Scientist: The target is S-adenosylmethionine decarboxylase from Rhizobiaceae, with this sequence: MGELRSHRLSAVVSAPDEILNASADSLLTLARQAVADAELTTISWAKADFEPQGASIILLLQESHVALHAWPEYGKLTVDIHVCDFNRDNLGRARQVAEALSFADRYPDNRGLWSVQTMRGDGP

The starting binder is a nanobody, numbered sequentially along its chain: QVQLQESGGGLVQPGGSLRLSCAASGTIFNDIYLGWYRQAPGKERELVASIFGASNTKYAESVEGRFTISRDNVKNTLYLQMNSLKPEDTAMYYCRDFLRGSWGQGTQVTVSS

The two are predicted to dock like this:
């Protein structure tokens, strides 16, 4: 068993209206595919649609979680990605999820908005 | 690994119509965020239309009312119906999978008198 490491990637990004106005089911599908493409495994999930607008989802991963919150009234998506290194280094996989959820073709400045933090075995 | 292949381009007179198709190979479309870009000679690629889920669509102002994006979940195919074509629609048209960042090879649309 090596050193405990975890990686947290978070951002508030601009997102296309078609994403922000989508149902929680659609956001869940998008997030699950992004996670799967990055070779991370979803164990379980929760979702909610809000009135009058907005949606949230969270995926429980084998290695931690991903959360999305859509804020149509602000034109923003908040994203939190937390992965732990379990038998492998997962930072690259987490970065792949972050890139997928950056929508950089439409919003290239989103790439600069990500906070990345690696925490190691003797604490935060 | 996903490969995207566009088809349906060609030469057409102003006012005519074309329907572009984009097919994926290698895996199924579970990604529900797809789009069409175009690139005219000497210009940057520009977004033409995007679709998320069954009915969340967005169009460039220059094509709204004339173009329709759609998808067929059984065939894993994205479509662009282009009506009332104009010379300024002349471009190479590309399919885009926004989630994976994949591009197709493109299909040429030429609108000329």
């Amino acid at each position: 068993m090596g050193e405990l490491r975890s990686h947290r990637l978070s951002a508030v990004v601009s997102a296309p209206d078609e994403i922000l106005n989508a149902s929680a089911d659609s956001l869940l599908t998008l997030a699950r595919q992004a996670v799967a493409d990055a070779e991370l495994t979803t164990i379980s999930w929760a979702k909610a649609d809000f009135e009058p607008q907005g949606a949230s989802i969270i995926l429980l991963l084998q290695e931690s979680h991903v959360a999305l919150h859509a804020w149509p009234e602000y034109g923003k998506l908040t994203v939190d990605i937390h992965v732990c290194d379990f038998n492998r280094d997962n930072l690259g996989r987490a970065r792949q999820v972050a890139e997928a959820l950056s929508f950089a073709d439409r919003y290239p400045d989103n790439r600069g908005l990500w906070s990345v933090q690696t925490m190691r075995g003797d604490g935060p | 690994q996903v490969q995207l292949q566009e088809s349906g381009g060609g030469l057409v007179q102003p006012g005519g119509s074309l329907r572009l198709s984009c097919a994926a190979s290698g895996t199924i479309f579970n990604d529900i965020y797809l789009g069409w870009y175009r690139q005219a000679p000497g210009k940057e690629r520009e977004l033409v239309a995007s679709i998320f889920g069954a009915s969340n669509t967005k169009y460039a102002e220059s094509v709204e009312g004339r173009f329709t994006i759609s998808r067929d979940n059984v065939k894993n195919t994205l479509y662009l119906q282009m009506n009332s074509l104009k010379p300024e629609d002349t471009a190479m048209y590309y399919c885009r999978d926004f989630l994976r960042g994949s591009w197709g090879q493109g299909t040429q649309v030429t609108v000329s008198s």

Colleague: Every structure and binding effect we discuss is a computed prediction, not a measurement.

Scientist: Is F98E, in CDR3, deleterious to binding?

Colleague: No, it is predicted to be advantageous. F98 lies against target D105, whereas the glutamate just reaches target R106. An acid may suit that basic neighbour, though the contact is faint and others shift too: binder I32, for example, now meets target L30 and Q33. This mutant becomes the parent sequence.

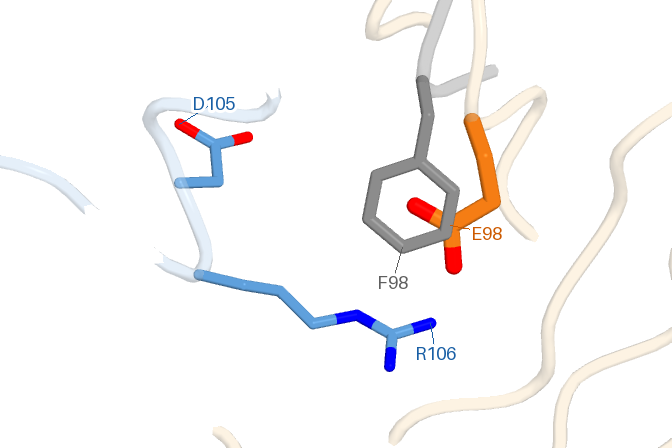
F98E beside target D105 and R106, with the old side chain gray, the new one orange and target residues blue. These views use one predicted model apiece and draw its polar contacts as dashes; the text follows the consensus of the predictions, so the two can differ.

Scientist: Does S55E, in CDR2, make the association less stable?

Colleague: No, predicted stability is about the same. Neither serine nor glutamate makes lasting contact with the target, so the charge presumably faces solvent. The parent sequence keeps S55.

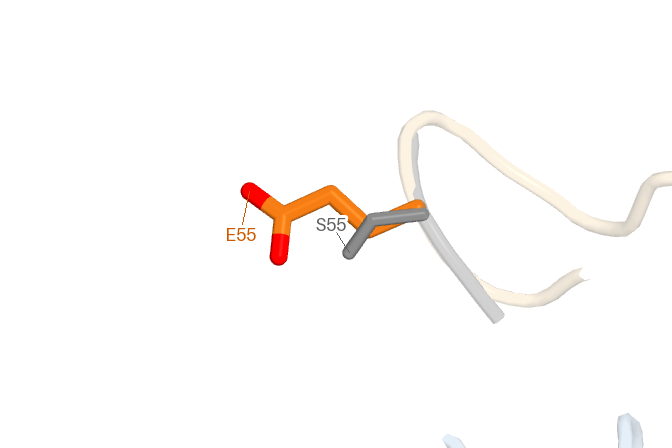
S55E, with no target residue close enough to be drawn.

Scientist: Are S55N, N56I and K58D, together in CDR2, tolerated without loss of affinity?

Colleague: No, predicted affinity falls sharply, and the mutant has no reliable placement on the target. In the parent sequence, S55 is free, N56 rests on target E18 and A22 and hydrogen-bonds to the backbone of N21, and K58 forms a salt bridge with target D17. Isoleucine cannot make that side-chain hydrogen bond, and aspartate would put like charges together. Either could matter, but their effects cannot be separated here.

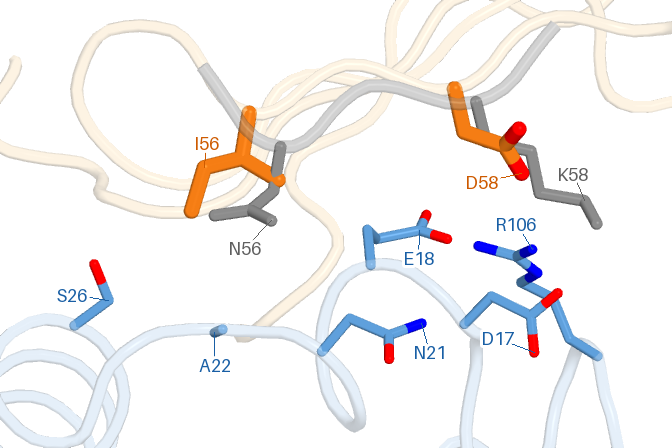
N56I and K58D near target D17, E18, N21 and A22.

Scientist: Is complex formation favoured or disfavoured by Y33E in CDR1 with S50T and F52L in CDR2?

Colleague: Strongly disfavoured in the prediction, with no convincing bound arrangement. All three original residues contact target E18. Binder Y33 and S50 hydrogen-bond to it, while F52 covers it and a patch including target I19, A22 and L30. Removing two aromatic rings and bringing an acid near E18 plausibly undoes this cluster, though no single edit can be blamed.

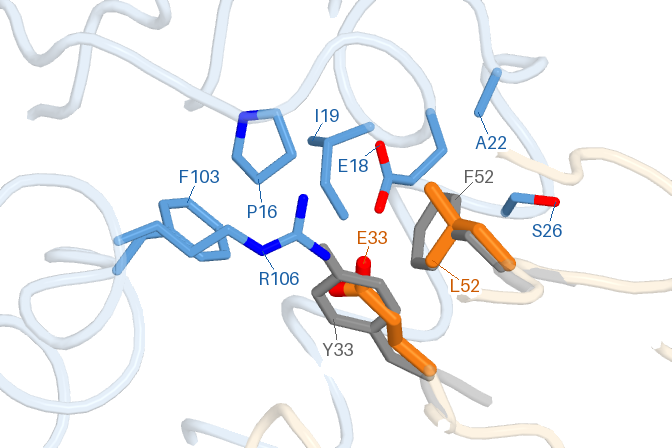
F52L and Y33E laid onto the earlier pose, near target E18, I19, A22 and R106.

Scientist: Does L99K, in CDR3, harm binding?

Colleague: Yes, it is predicted to be severely deleterious, leaving no dependable pose. The leucine nestles among target L30, Q33, A34 and A100. That patch is mostly nonpolar, so a lysine would probably have to shed water from its charge with little in return.

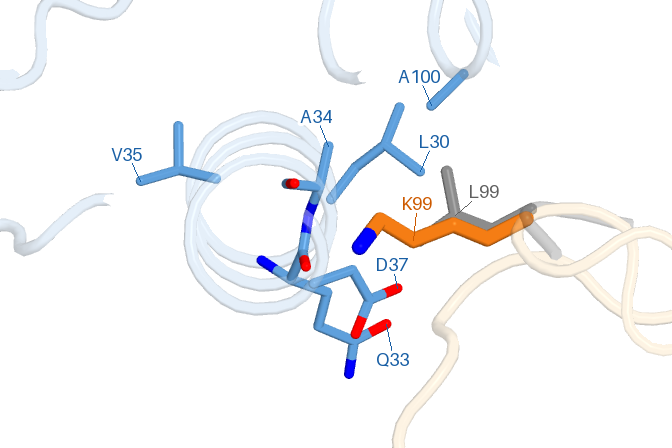
L99K laid onto the earlier pose, near target L30, Q33, A34 and A100.

Scientist: Does Y33T on its own destabilise the association?

Colleague: Yes, the modelled association becomes much less stable, and the binder's position is uncertain. The tyrosine packs against target E18, I19 and F103 and hydrogen-bonds to E18 and R106. Threonine keeps a hydroxyl but is probably too short to reach those partners or fill the ring's space.

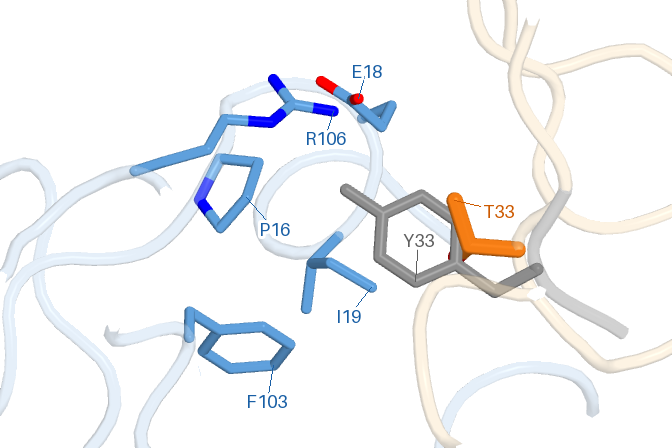
Y33T laid onto the earlier pose, near target E18, I19, F103 and R106.

Scientist: Is I32L, in CDR1, tolerated?

Colleague: Yes, with predicted affinity essentially unchanged. Isoleucine lies along target S26, T29, L30 and Q33. Leucine only grazes Q33, but binder D31 gains contact with target T29, which may compensate. The parent sequence keeps I32.

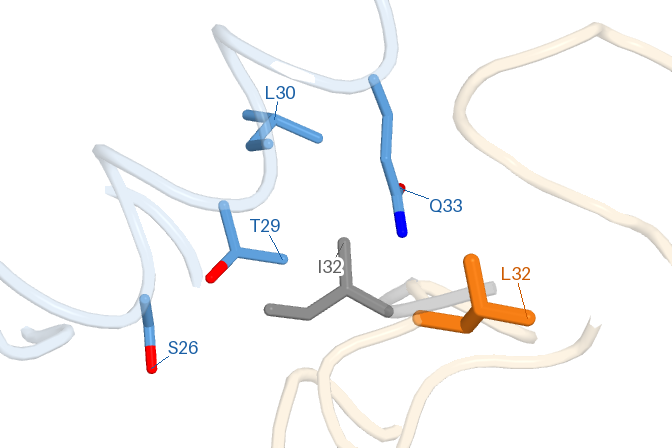
I32L near target S26, T29, L30 and Q33.

Scientist: Does G53L, in CDR2, favour or disfavour the complex?

Colleague: It is predicted to favour it. Glycine scarcely reaches target S26, whereas leucine sits against both S26 and T29, while binder I32 gives up its own contact with S26. Covering more of this target helix is a likely source of the gain. L53 enters the parent sequence.

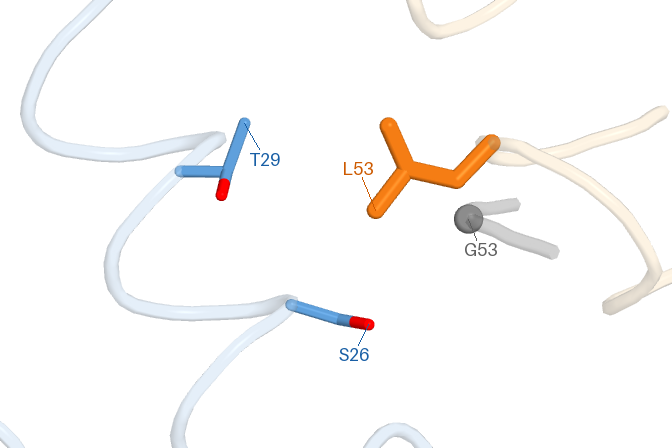
G53L beside target S26 and T29.

Scientist: Is the combination of S50T, K58N and L99D deleterious?

Colleague: Yes, severely so in the prediction, which yields no trustworthy complex. Threonine adds a methyl group where S50 bonds to target E18, and asparagine lacks the charge that pairs K58 with target D17. Aspartate brings a charge to the leucine's patch around target L30 and A100. That echoes L99K, but the other edits may contribute.

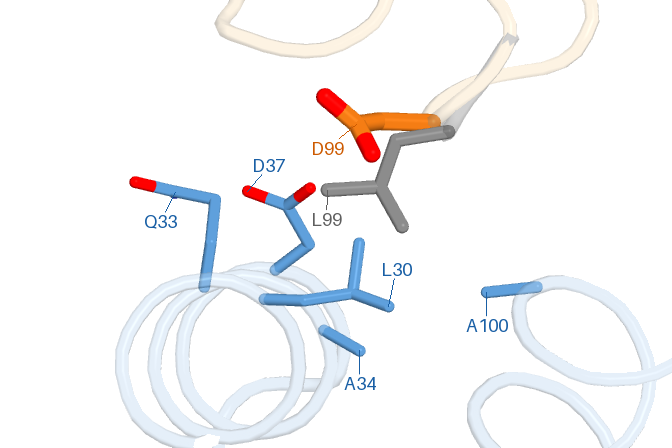
L99D laid onto the earlier pose, near target L30, Q33, A34 and A100.

Scientist: Does R100Q, in CDR3, make the association less stable?

Colleague: Yes, it is computed to be less stable. Arginine forms a salt bridge with target D37. Glutamine still touches D37 and hydrogen-bonds to it, and binder N30 and N56 pick up contacts, yet the mutant falls behind. That suggests the positive charge itself is valuable.

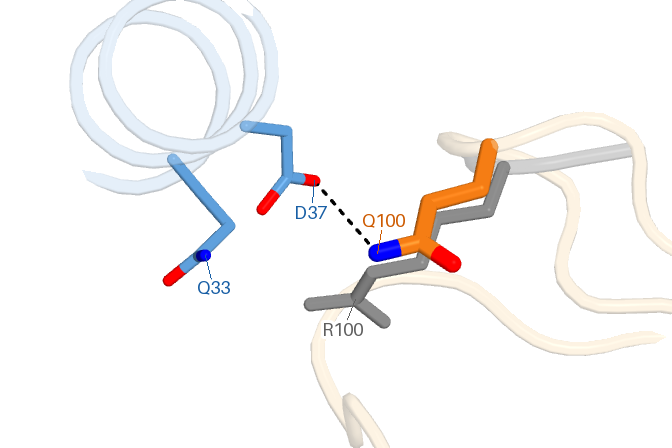
R100Q near target Q33 and D37.

Scientist: Can the binder take Y33V without losing affinity?

Colleague: No, affinity is predicted to drop. Valine keeps contact with target I19 but loses the tyrosine's packing on E18 and F103 and its hydrogen bonds to E18 and R106. Unlike the threonine mutant, this one retains a defined pose, perhaps because a wholly nonpolar side chain suits I19 better. Both appear too small.

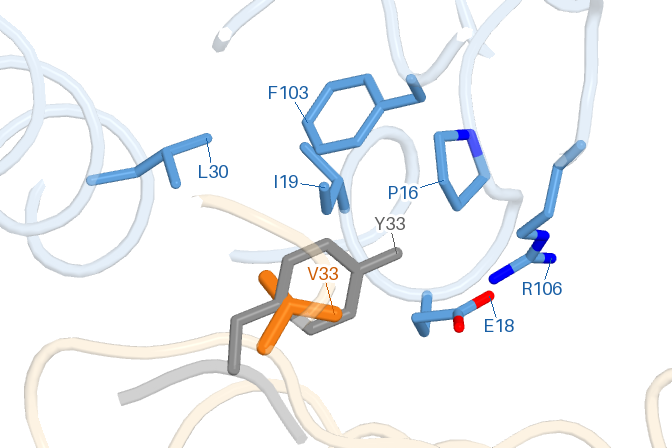
Y33V near target E18, I19, F103 and R106.

Scientist: Is complex formation helped or hindered by Y33K, L53F and R100A together?

Colleague: Greatly hindered, by prediction, with no settled binding mode. Lysine might pair with target E18, but it lacks the tyrosine's ring and would lie near target R106. Phenylalanine adds bulk where L53 meets target S26 and T29, and alanine cannot bridge to target D37. Other edits at binder positions 33 and 100 are already costly, so this says little about L53F itself.

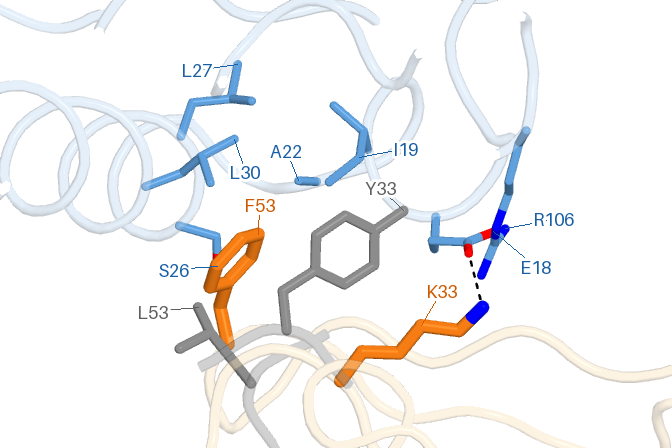
L53F and Y33K near target E18, I19, S26 and R106.

Scientist: Are N30S in CDR1, S50Y in CDR2 and R96P in CDR3 jointly deleterious?

Colleague: Yes, the predicted loss is large, and no credible pose emerges. In the parent sequence, N30 hydrogen-bonds to target Q33, S50 hydrogen-bonds to target E18, and R96 forms a salt bridge with target D105. Tyrosine may crowd the serine's site, while proline removes a charge and constrains the backbone. The cause could be any or all of these edits.

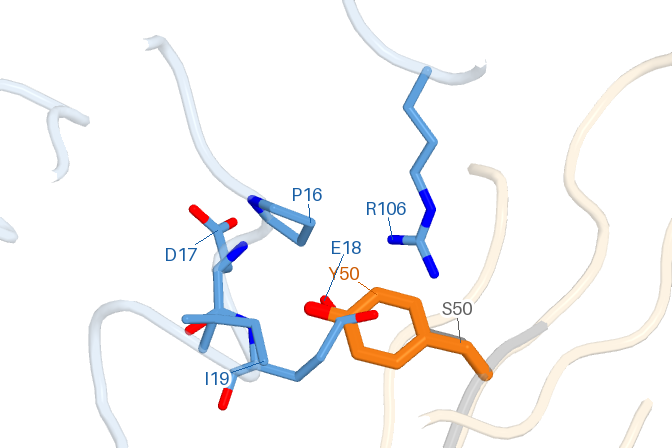
S50Y laid onto the earlier pose, near target D17, E18, I19 and R106.

Scientist: Do F29S in CDR1, S55E in CDR2 and G101K in CDR3 destabilise the association?

Colleague: No, it is predicted to become more stable. Binder positions 29 and 55 stay clear of the target before and after. G101 has no lasting contact either, but lysine brushes target E99, A100 and D105, and binder N56 gains a hydrogen bond to the backbone of target E18. A positive charge near two acids is an appealing explanation, especially as S55E alone is neutral in an earlier parent sequence, but G101K is not isolated. All three edits carry forward.

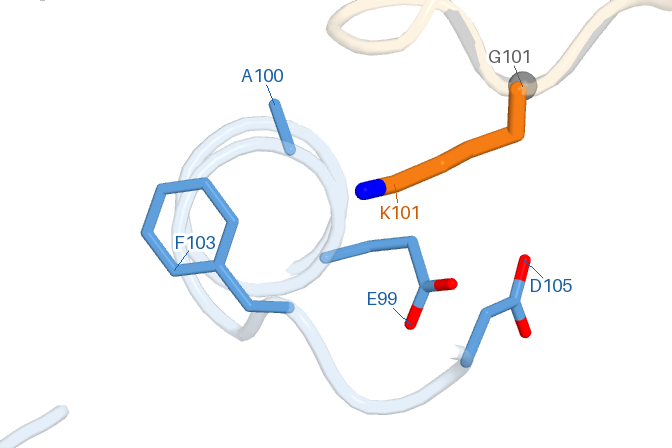
G101K near target E99, A100, F103 and D105.

Scientist: Are N30R, Y33K and N56I tolerated together?

Colleague: No, much of the predicted affinity is lost, along with any well-defined pose. N30 only skims target T29 and Q33 here, but the other edits remove the tyrosine's ring and the asparagine's amide, both of which engage target E18. Losing that packing and hydrogen bonding is a plausible cause, although the individual shares are unknown.

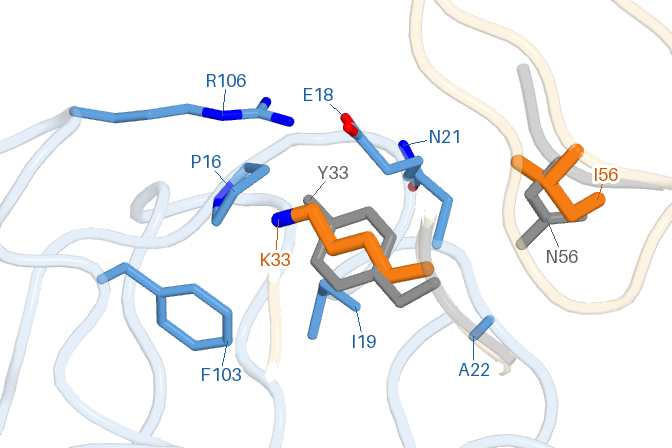
Y33K and N56I laid onto the earlier pose, near target E18, I19, N21 and F103.

Scientist: Is the complex favoured or disfavoured by D31I and Y33W in CDR1, with L53G?

Colleague: Favoured, according to the prediction. Tryptophan keeps the tyrosine's packing on target E18, I19 and F103 and its hydrogen bond to E18. It also reaches target P16 and lies against R106 instead of hydrogen-bonding to it. I31 lightly touches target Q33, where D31 has no steady partner, and the backbones of binder N30 and I32 gain hydrogen bonds to that glutamine. Returning to G53 gives up the leucine's packing on target S26 and T29. The broader ring may outweigh that loss, but the credit belongs to the set, which becomes the parent sequence.

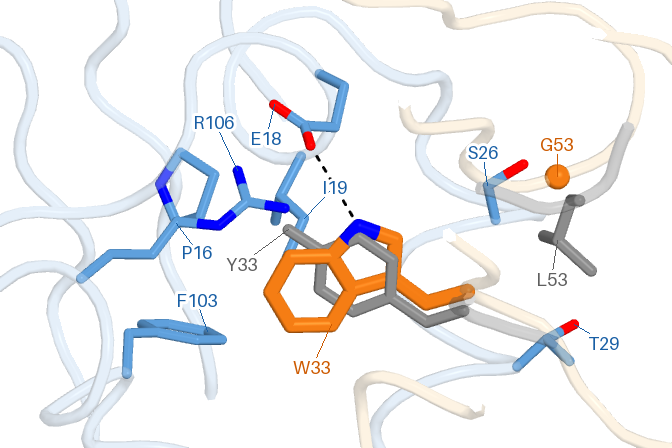
Y33W and L53G near target P16, E18, I19, S26, F103 and R106.

Scientist: Is N56L deleterious to binding?

Colleague: Yes, it is predicted to weaken binding. Asparagine rests on target E18 and A22 and hydrogen-bonds to the backbone of N21. Leucine touches N21 and A22 but loses both that bond and the contact with E18. The site seems to prefer a polar group to nonpolar bulk of similar size, so N56 stays.

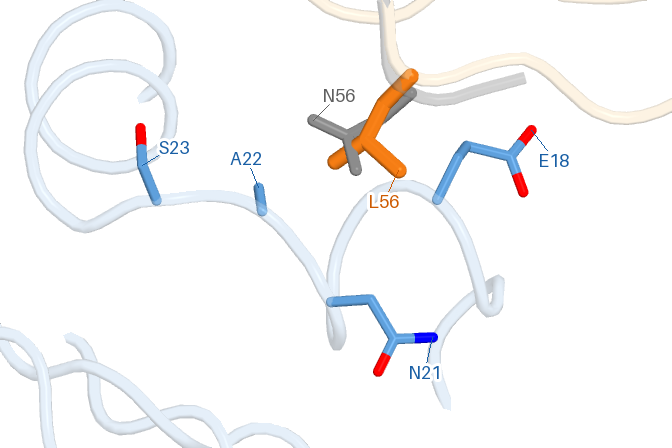
N56L near target E18, N21, A22 and S23.

Scientist: Which design comes out best overall?

Colleague: The one carrying F29S, D31I, Y33W, S55E, F98E and G101K. It is predicted to bind far better than the starting nanobody, with a confidently modelled interface. Its sequence is: QVQLQESGGGLVQPGGSLRLSCAASGTISNIIWLGWYRQAPGKERELVASIFGAENTKYAESVEGRFTISRDNVKNTLYLQMNSLKPEDTAMYYCRDELRKSWGQGTQVTVSS

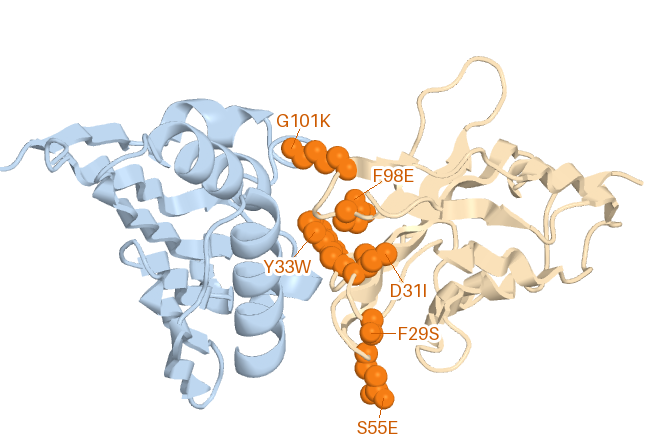
The final complex, with the target pale blue, the binder pale orange and side chains that differ from the start as orange spheres.

Scientist: What does this target want from a binder?

Colleague: The predictions favour a large aromatic residue at binder position 33, covering target P16, E18, I19 and F103 and hydrogen-bonding to E18. Binder F52 and I32 extend the nonpolar surface, and L99 fits the patch around target L30, A34 and A100. Binder S50 and N56 supply hydrogen bonds to target E18 and the backbone of N21. The support for S50 and F52 comes only from contacts and combined edits.

Around that core, the favoured design matches charges. Binder K58, R96, R100 and K101 pair with target D17, D105, D37 and E99, respectively, and binder E98 pairs with target R106. Of these, only positions 98 and 100 are changed singly. Binder position 55 is permissive, and leucine at 53 helps in one setting but is absent from the best design.

The predictions argue against small side chains at binder position 33, a charge at 99, a nonpolar replacement for N56, and loss of the positive charge at 100.